Engineer: The target is a bacterial DUF4125 domain-containing protein: MSFANEDIIEKILARELKMFLSVPSIRKSSCQDYPESFKLHRKAQFSCWSRDTLESYLCDLEKAEENGINLMTHKYARMDNLIPPLSSNPLIDTIARYHCAWQRSMIKKYPGIMSGGRPLSSAEDSAFLTSFETYLRGELETYSDATLELLNKDILAKNAQGINMAEELYTFLVKDMGYDSLDEAEQASSKTRR

The starting nanobody is: EVQLLESGGGEVQPGGSLRLSCAASGFAFLLRYMHWYRQAPGKQREWVSTISPRSSTEYAESVKGRFTISRDNAKNTLYLQMSSLRAEDTAVYYCARWGLGGDGPDVWGQGTLVTVKP

The predicted pose of the binder on its target:
Amino acid sequence: MSFANEDIIEKILARELKMFLSVPSIRKSSCQDYPESFKLHRKAQFSCWSRDTLESYLCDLEKAEENGINLMTHKYARMDNLIPPLSSNPLIDTIARYHCAWQRSMIKKYPGIMSGGRPLSSAEDSAFLTSFETYLRGELETYSDATLELLNKDILAKNAQGINMAEELYTFLVKDMGYDSLDEAEQASSKTRR
Amino acid sequence: EVQLLESGGGEVQPGGSLRLSCAASGFAFLLRYMHWYRQAPGKQREWVSTISPRSSTEYAESVKGRFTISRDNAKNTLYLQMSSLRAEDTAVYYCARWGLGGDGPDVWGQGTLVTVKP
């Protein structure tokens, strides 16, 4: 799928980057001025999605642009609990449950790589620390119902194949850092931490 | 347990130089994108520079050519070499770690003050 999907992923990244750089400054001082890191991390996520899901999400971005809506602003506002929930779709809970379980497995399997990361559960949120769950739910609330249905289908297919999508994402990231595998990166991180 | 601790700030004359350090602990420093930010009195915190795990660097336009970011992965330390300092560089400088979710820093240091006095 990588050859067929590169064209659509680049379109998504271009639109997301424009939204990201335009977010008003609730978080302005934190991340907006280094777009290469943003693009790398977002590409890692989108590389895990089917083409159908990517096309549906591109449509979501296009519709938001047509209506003058910045989905990144909405995501960050939800992460900080500054606006009411954007969606009550029950697939958000389902998708979050799978991703949290996958993230928990990564933390257990690769403690060096995952060390010092976000706490997993929203019960651990604080003024200075947003959990993985809260970040994920904030993003899922910006997705259309069609995108949520297609993402859920992707998740169920990956789960049926025994594939951990978080493992795919972090494998992409460590390869960008010059490692051949998660195991190699984990070994390197253990030596440095000690 | 995760800590970022800045040092090396101080008072300097215009045109002078300072080297800031950020000691990192509690995480795999060599795997992480690291940043410098600064906050002048009464202003919003602003990005200054970024360094990737592979030592690729990027700078804000206002500091390009005057500041150099670097890292020593064996010592878990991030550096900012500042030269040709100007009054507008006066700020508290913060070390920051980029989060694995990719949408910004997730750990901040306490900051170190740099004052450029005429």

How does it sit?

Analyst: Every structure and ranking here comes from computational modelling, with nothing measured. Numbering runs sequentially along each chain. Binder L31 in CDR1 lies against target I113, M177 and Y179, while binder Y33, H35, W47, T50 and E58 surround target Y34. CDR3 reaches target S37, Y135 and Y170.

Engineer: What does Y33F do in round one?

Analyst: Binder Y33 in CDR1 rests against target Y34 and L40. The variant ranks lower. It has no reliable pose, so the cost of removing the hydroxyl is unexplained.

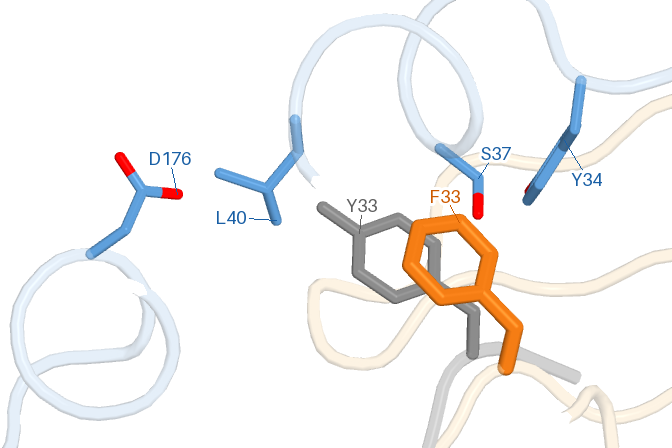
Y33F near target Y34 and L40, with the old side chain gray, the new one orange and target residues blue. Only one of the repeated predictions is pictured each time, with dashes for its possible hydrogen bonds; the description keeps to bonds found in a majority of the models.

Engineer: And G26A with G101A?

Analyst: These glycines, in CDR1 and CDR3, make backbone hydrogen bonds to target S115 and Y135, respectively. The pair ranks lower, with no dependable placement. An added methyl could crowd either site or restrict its backbone.

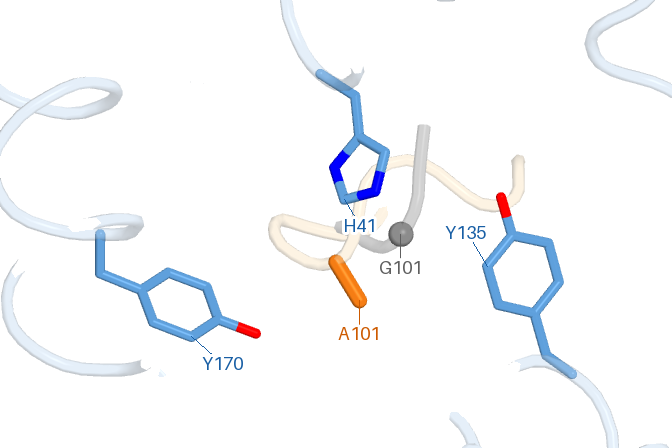
G101A near target H41, Y135 and Y170.

Engineer: What about H35Y in CDR1?

Analyst: The histidine touches target Y34. Tyrosine ranks lower and leaves the pose uncertain. Its larger ring may not fit among the residues around Y34.

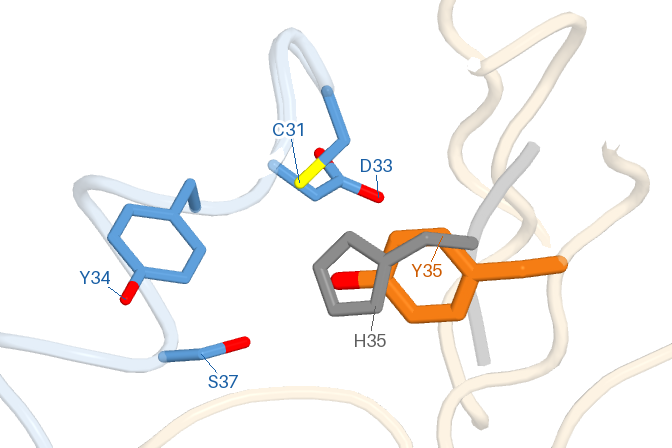
H35Y beside target D33 and Y34.

Engineer: Round four combines A28D, T50K and W98Y.

Analyst: Binder A28 in CDR1 grazes target G112 and S189, T50 in CDR2 meets target Y34, and W98 in CDR3 contacts target C31 and S37. This ranks lower. Without a trustworthy pose, the effects of two new charges and a smaller ring remain entangled.

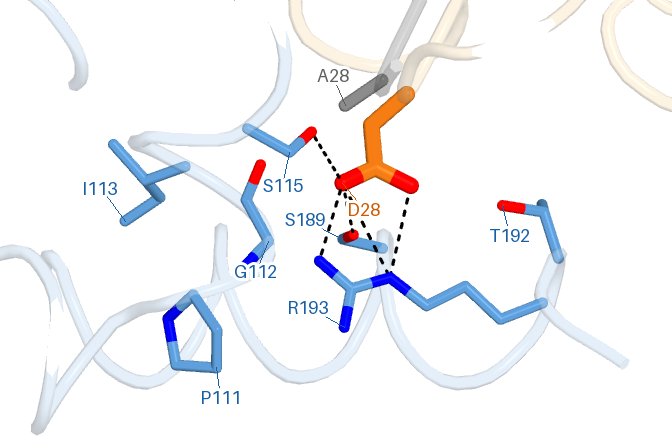
A28D near target G112 and S189.

Engineer: How does A28V fare alone?

Analyst: It replaces the alanine brushing target G112 and S189, and ranks lower. The geometry is unresolved, but there may be too little room for a branched side chain.

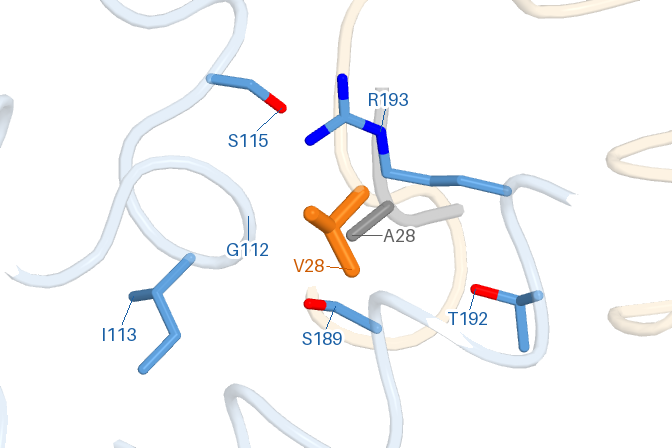
A28V near target G112, S115 and S189.

Engineer: And W98F alone?

Analyst: The tryptophan lies against target C31 and S37. Phenylalanine ranks lower, without a clear pose. This version of CDR3 may depend on the broader ring. The starting design remains the parent.

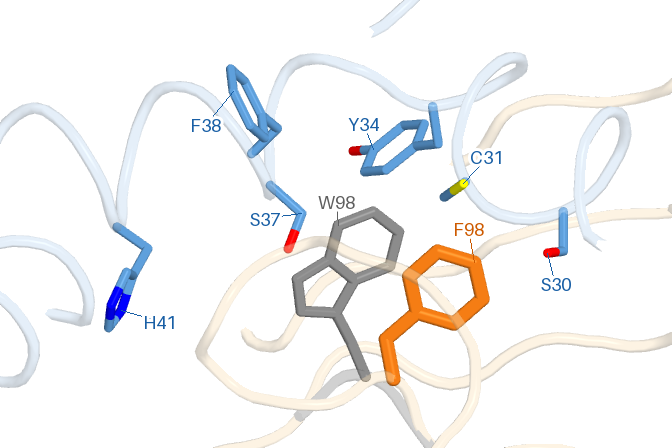
W98F beside target C31 and S37.

Engineer: Round seven brings L30I, G102S and P105T.

Analyst: Binder L30 in CDR1 contacts target A188, S189 and T192. In CDR3, G102 skims target S37, F38 and H41, and P105 rests on target S30. The combination ranks higher and becomes the parent.

Binder I30 makes only light contact and T105 nothing steady, but the backbones of G101 and S102 hydrogen-bond to target H41. Binder L100 gains target L173, while D103 gains target F38 and loses its salt bridge to target R118. A reseated CDR3 may explain the improvement, though no substitution is isolated.

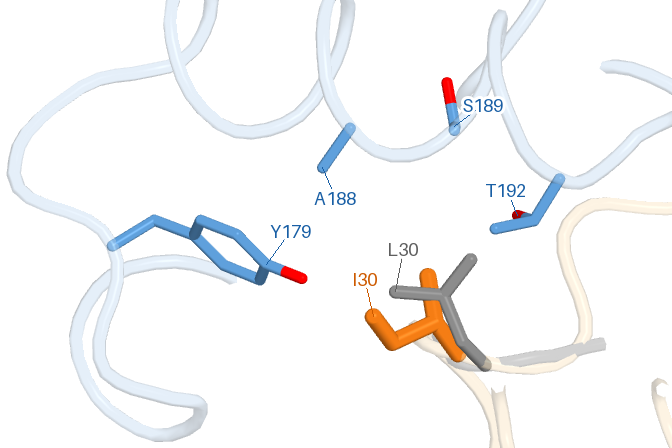
L30I near target Y179, A188, S189 and T192.

Engineer: What does A28W do on that parent?

Analyst: The alanine now sits against target S189. Tryptophan ranks far lower and cannot be placed reliably, consistent with a cramped site.

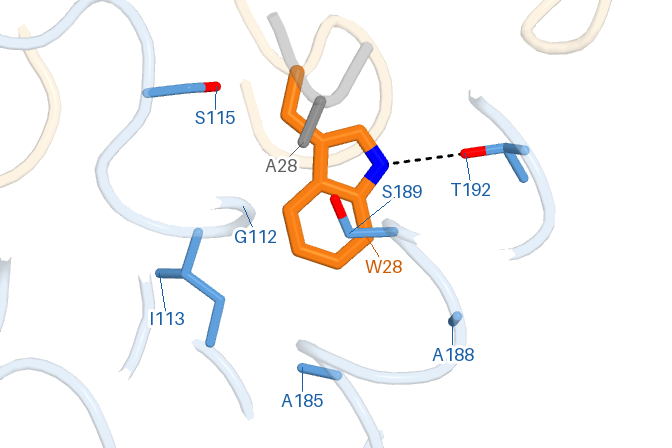
A28W near target G112 and S189.

Engineer: And R54A in CDR2?

Analyst: The arginine hydrogen-bonds to the backbone of target D176 and leans on M177. The ranking is about level, so the parent stays. Alanine only grazes M177, suggesting that the arginine's contacts add little overall.

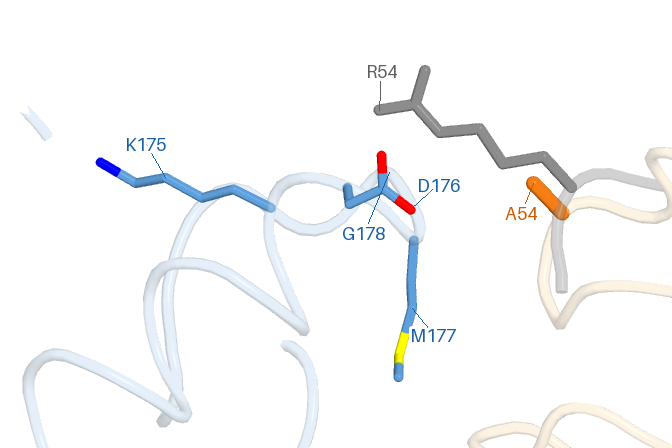
R54A beside target D176 and M177.

Engineer: Round ten pairs A28L with L100V.

Analyst: Binder A28 touches target S189, and L100 in CDR3 nestles against target Y170 and L173. The pair ranks far lower, with no credible pose. Crowding at 28, shorter reach at 100, or both could be responsible.

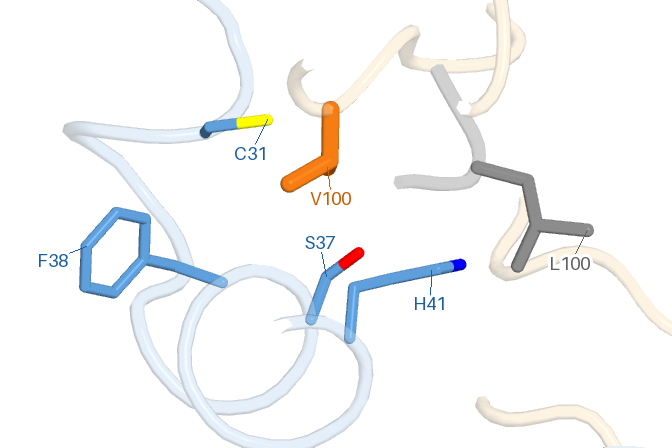
L100V near target F38 and H41, with the old binder laid onto the new pose.

Engineer: What happens with W98F on the current parent?

Analyst: Here the tryptophan rests on target S37. The variant ranks about the same and is not kept. The pose shifts, putting binder F98 against target S30, C31 and Y34. Binder L100 loses target Y170 and L173, while S102 gains target F132 and the G101 backbone trades target H41 for R118. Gains and losses may cancel.

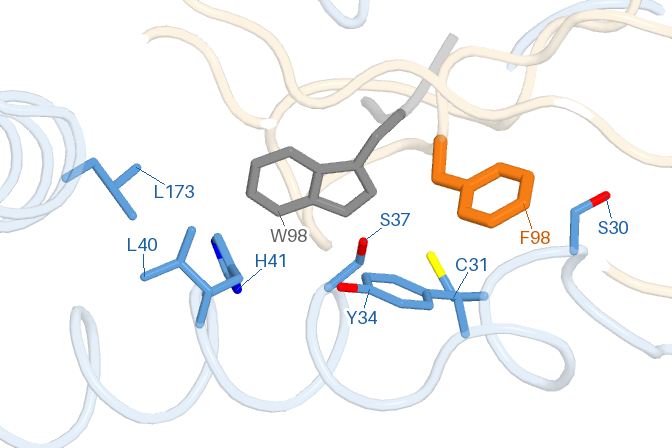
W98F near target S30, C31 and Y34.

Engineer: And W98F together with I30G and S102W?

Analyst: Besides W98's contact with target S37, binder I30 brushes target Y179, S189 and T192, and the S102 backbone bonds to target H41. The set ranks lower. In a shifted pose, binder W102 meets target F132, Y135, L169 and Y170, F98 meets target S30, and G30 skims target Y179. Binder L100 again loses its partners, and the new aromatic packing apparently fails to offset the combined losses.

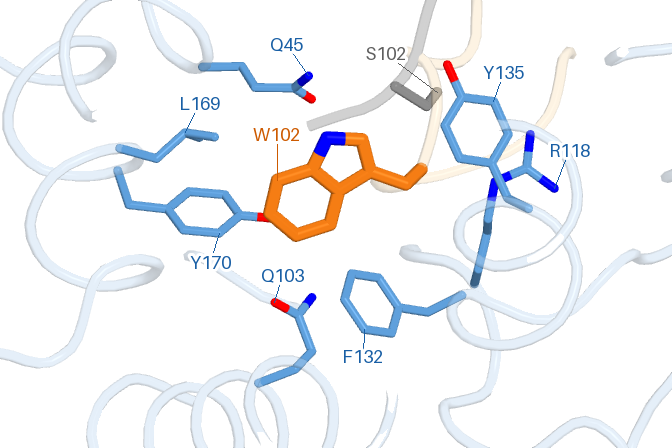
S102W among target F132, Y135, L169 and Y170.

Engineer: Round thirteen applies Y33F to this parent.

Analyst: The tyrosine now contacts target L40. This time phenylalanine ranks higher and is carried forward. It lies against target S37, L40 and H41, although some contacts disappear, including binder H35 with target Y34. With CDR3 altered, a ring lacking the hydroxyl may settle better on this helix. The same substitution can evidently go either way in different parents.

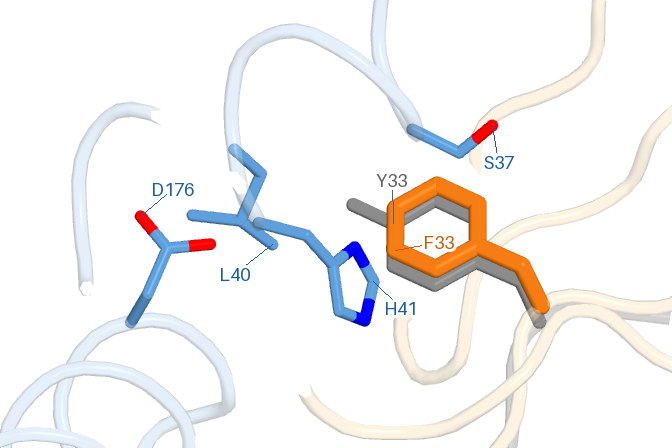
Y33F beside target S37, L40 and H41.

Engineer: What about I30F, E58T and L100F?

Analyst: Binder I30 lightly touches target Y179, S189 and T192, E58 in CDR2 meets target Y34, and L100 contacts target Y170 and L173. The ranking hardly moves, and the parent stands. Binder F30 rests on target Y179, A188 and S189, F100 keeps leucine's partners, and T58 only grazes target D33 and Y34. Fuller packing at one site may balance thinner contact at another.

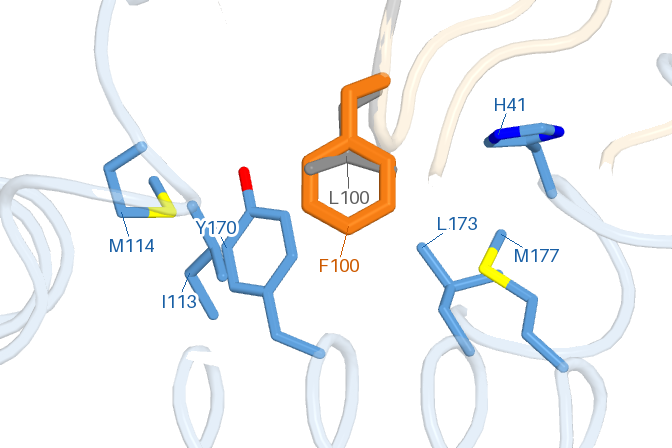
L100F near target Y170 and L173.

Engineer: And A28Q, R97H and L100M?

Analyst: Binder A28 skims target G112, S115 and S189, R97 in CDR3 bonds to the backbone of target G116, and L100 meets target Y170 and L173. This variant ranks far lower, with its placement uncertain. Glutamine may crowd position 28 and histidine may lack arginine's reach, but methionine could contribute too.

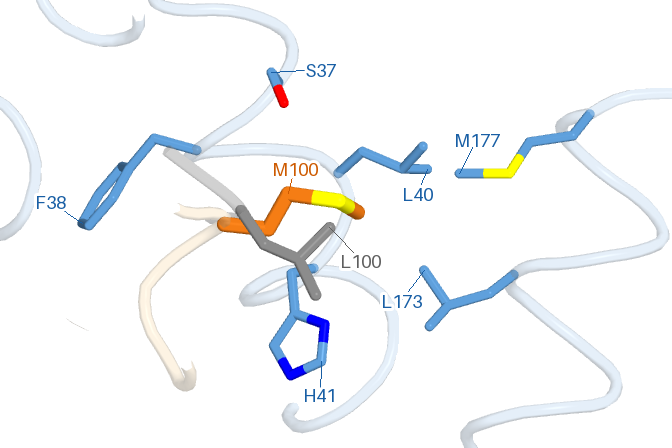
L100M near target H41 and L173, with the old binder laid onto the new pose.

Engineer: Round sixteen combines I30L and G99P.

Analyst: Binder I30 brushes target Y179, S189 and T192, and G99 in CDR3 just reaches target H41. The pair ranks far higher and becomes the parent. The restored L30 sits against target A188 and S189, and the P99 backbone hydrogen-bonds to target H41. Binder S102 gains a hydrogen bond to target R118 and D103 a salt bridge to target R42, though backbone-mediated bonds with target Y135 and T192 are lost. Proline may stiffen CDR3 in a useful shape and leucine may fit better, but their shares cannot be separated.

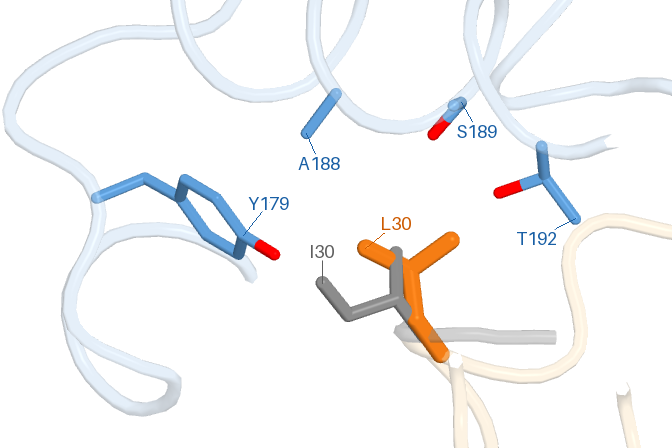
I30L beside target A188 and S189.

Engineer: Which design is best overall?

Analyst: That one, which ranks far higher than the start and has a confidently predicted interface. It carries Y33F, G99P, G102S and P105T: EVQLLESGGGEVQPGGSLRLSCAASGFAFLLRFMHWYRQAPGKQREWVSTISPRSSTEYAESVKGRFTISRDNAKNTLYLQMSSLRAEDTAVYYCARWPLGSDGTDVWGQGTLVTVKP

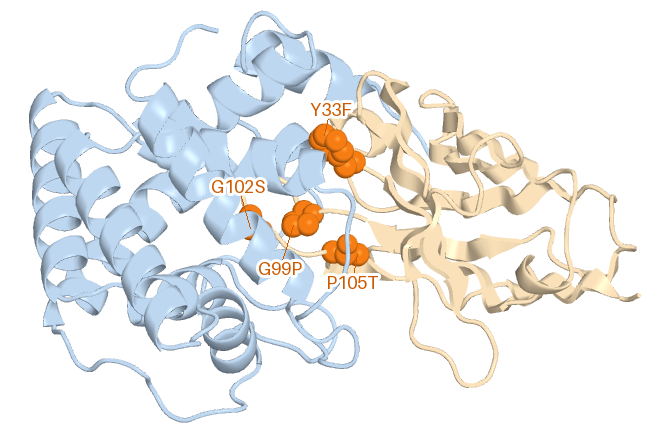
The final complex, with the target pale blue, the binder pale orange and side chains differing from the start as orange spheres.

Engineer: What does this target want from a binder?

Analyst: The predictions favor hydrophobic side chains at binder 30, 31 and 100, all leucines in the best design, facing target A188, M177 and Y170, respectively. They favor aromatics at 33 and 98 against the target helix bearing S37 and H41, with phenylalanine preferred at 33 only in the later parent.

CDR3 supplies polar contacts: binder R97 to the target G116 backbone, P99 to target H41, S102 to target R118, and acidic D103 to target R42 and K75. Binder L31 and D103 are never varied, so their roles rest on modelled contacts alone, while R54 appears dispensable.

The predictions also favor keeping binder 28 small, since every variant enlarging it ranks lower, and avoiding tyrosine at 35. Extra bulk that displaces L100 from its partners looks like a poor trade, even when it adds contacts of its own.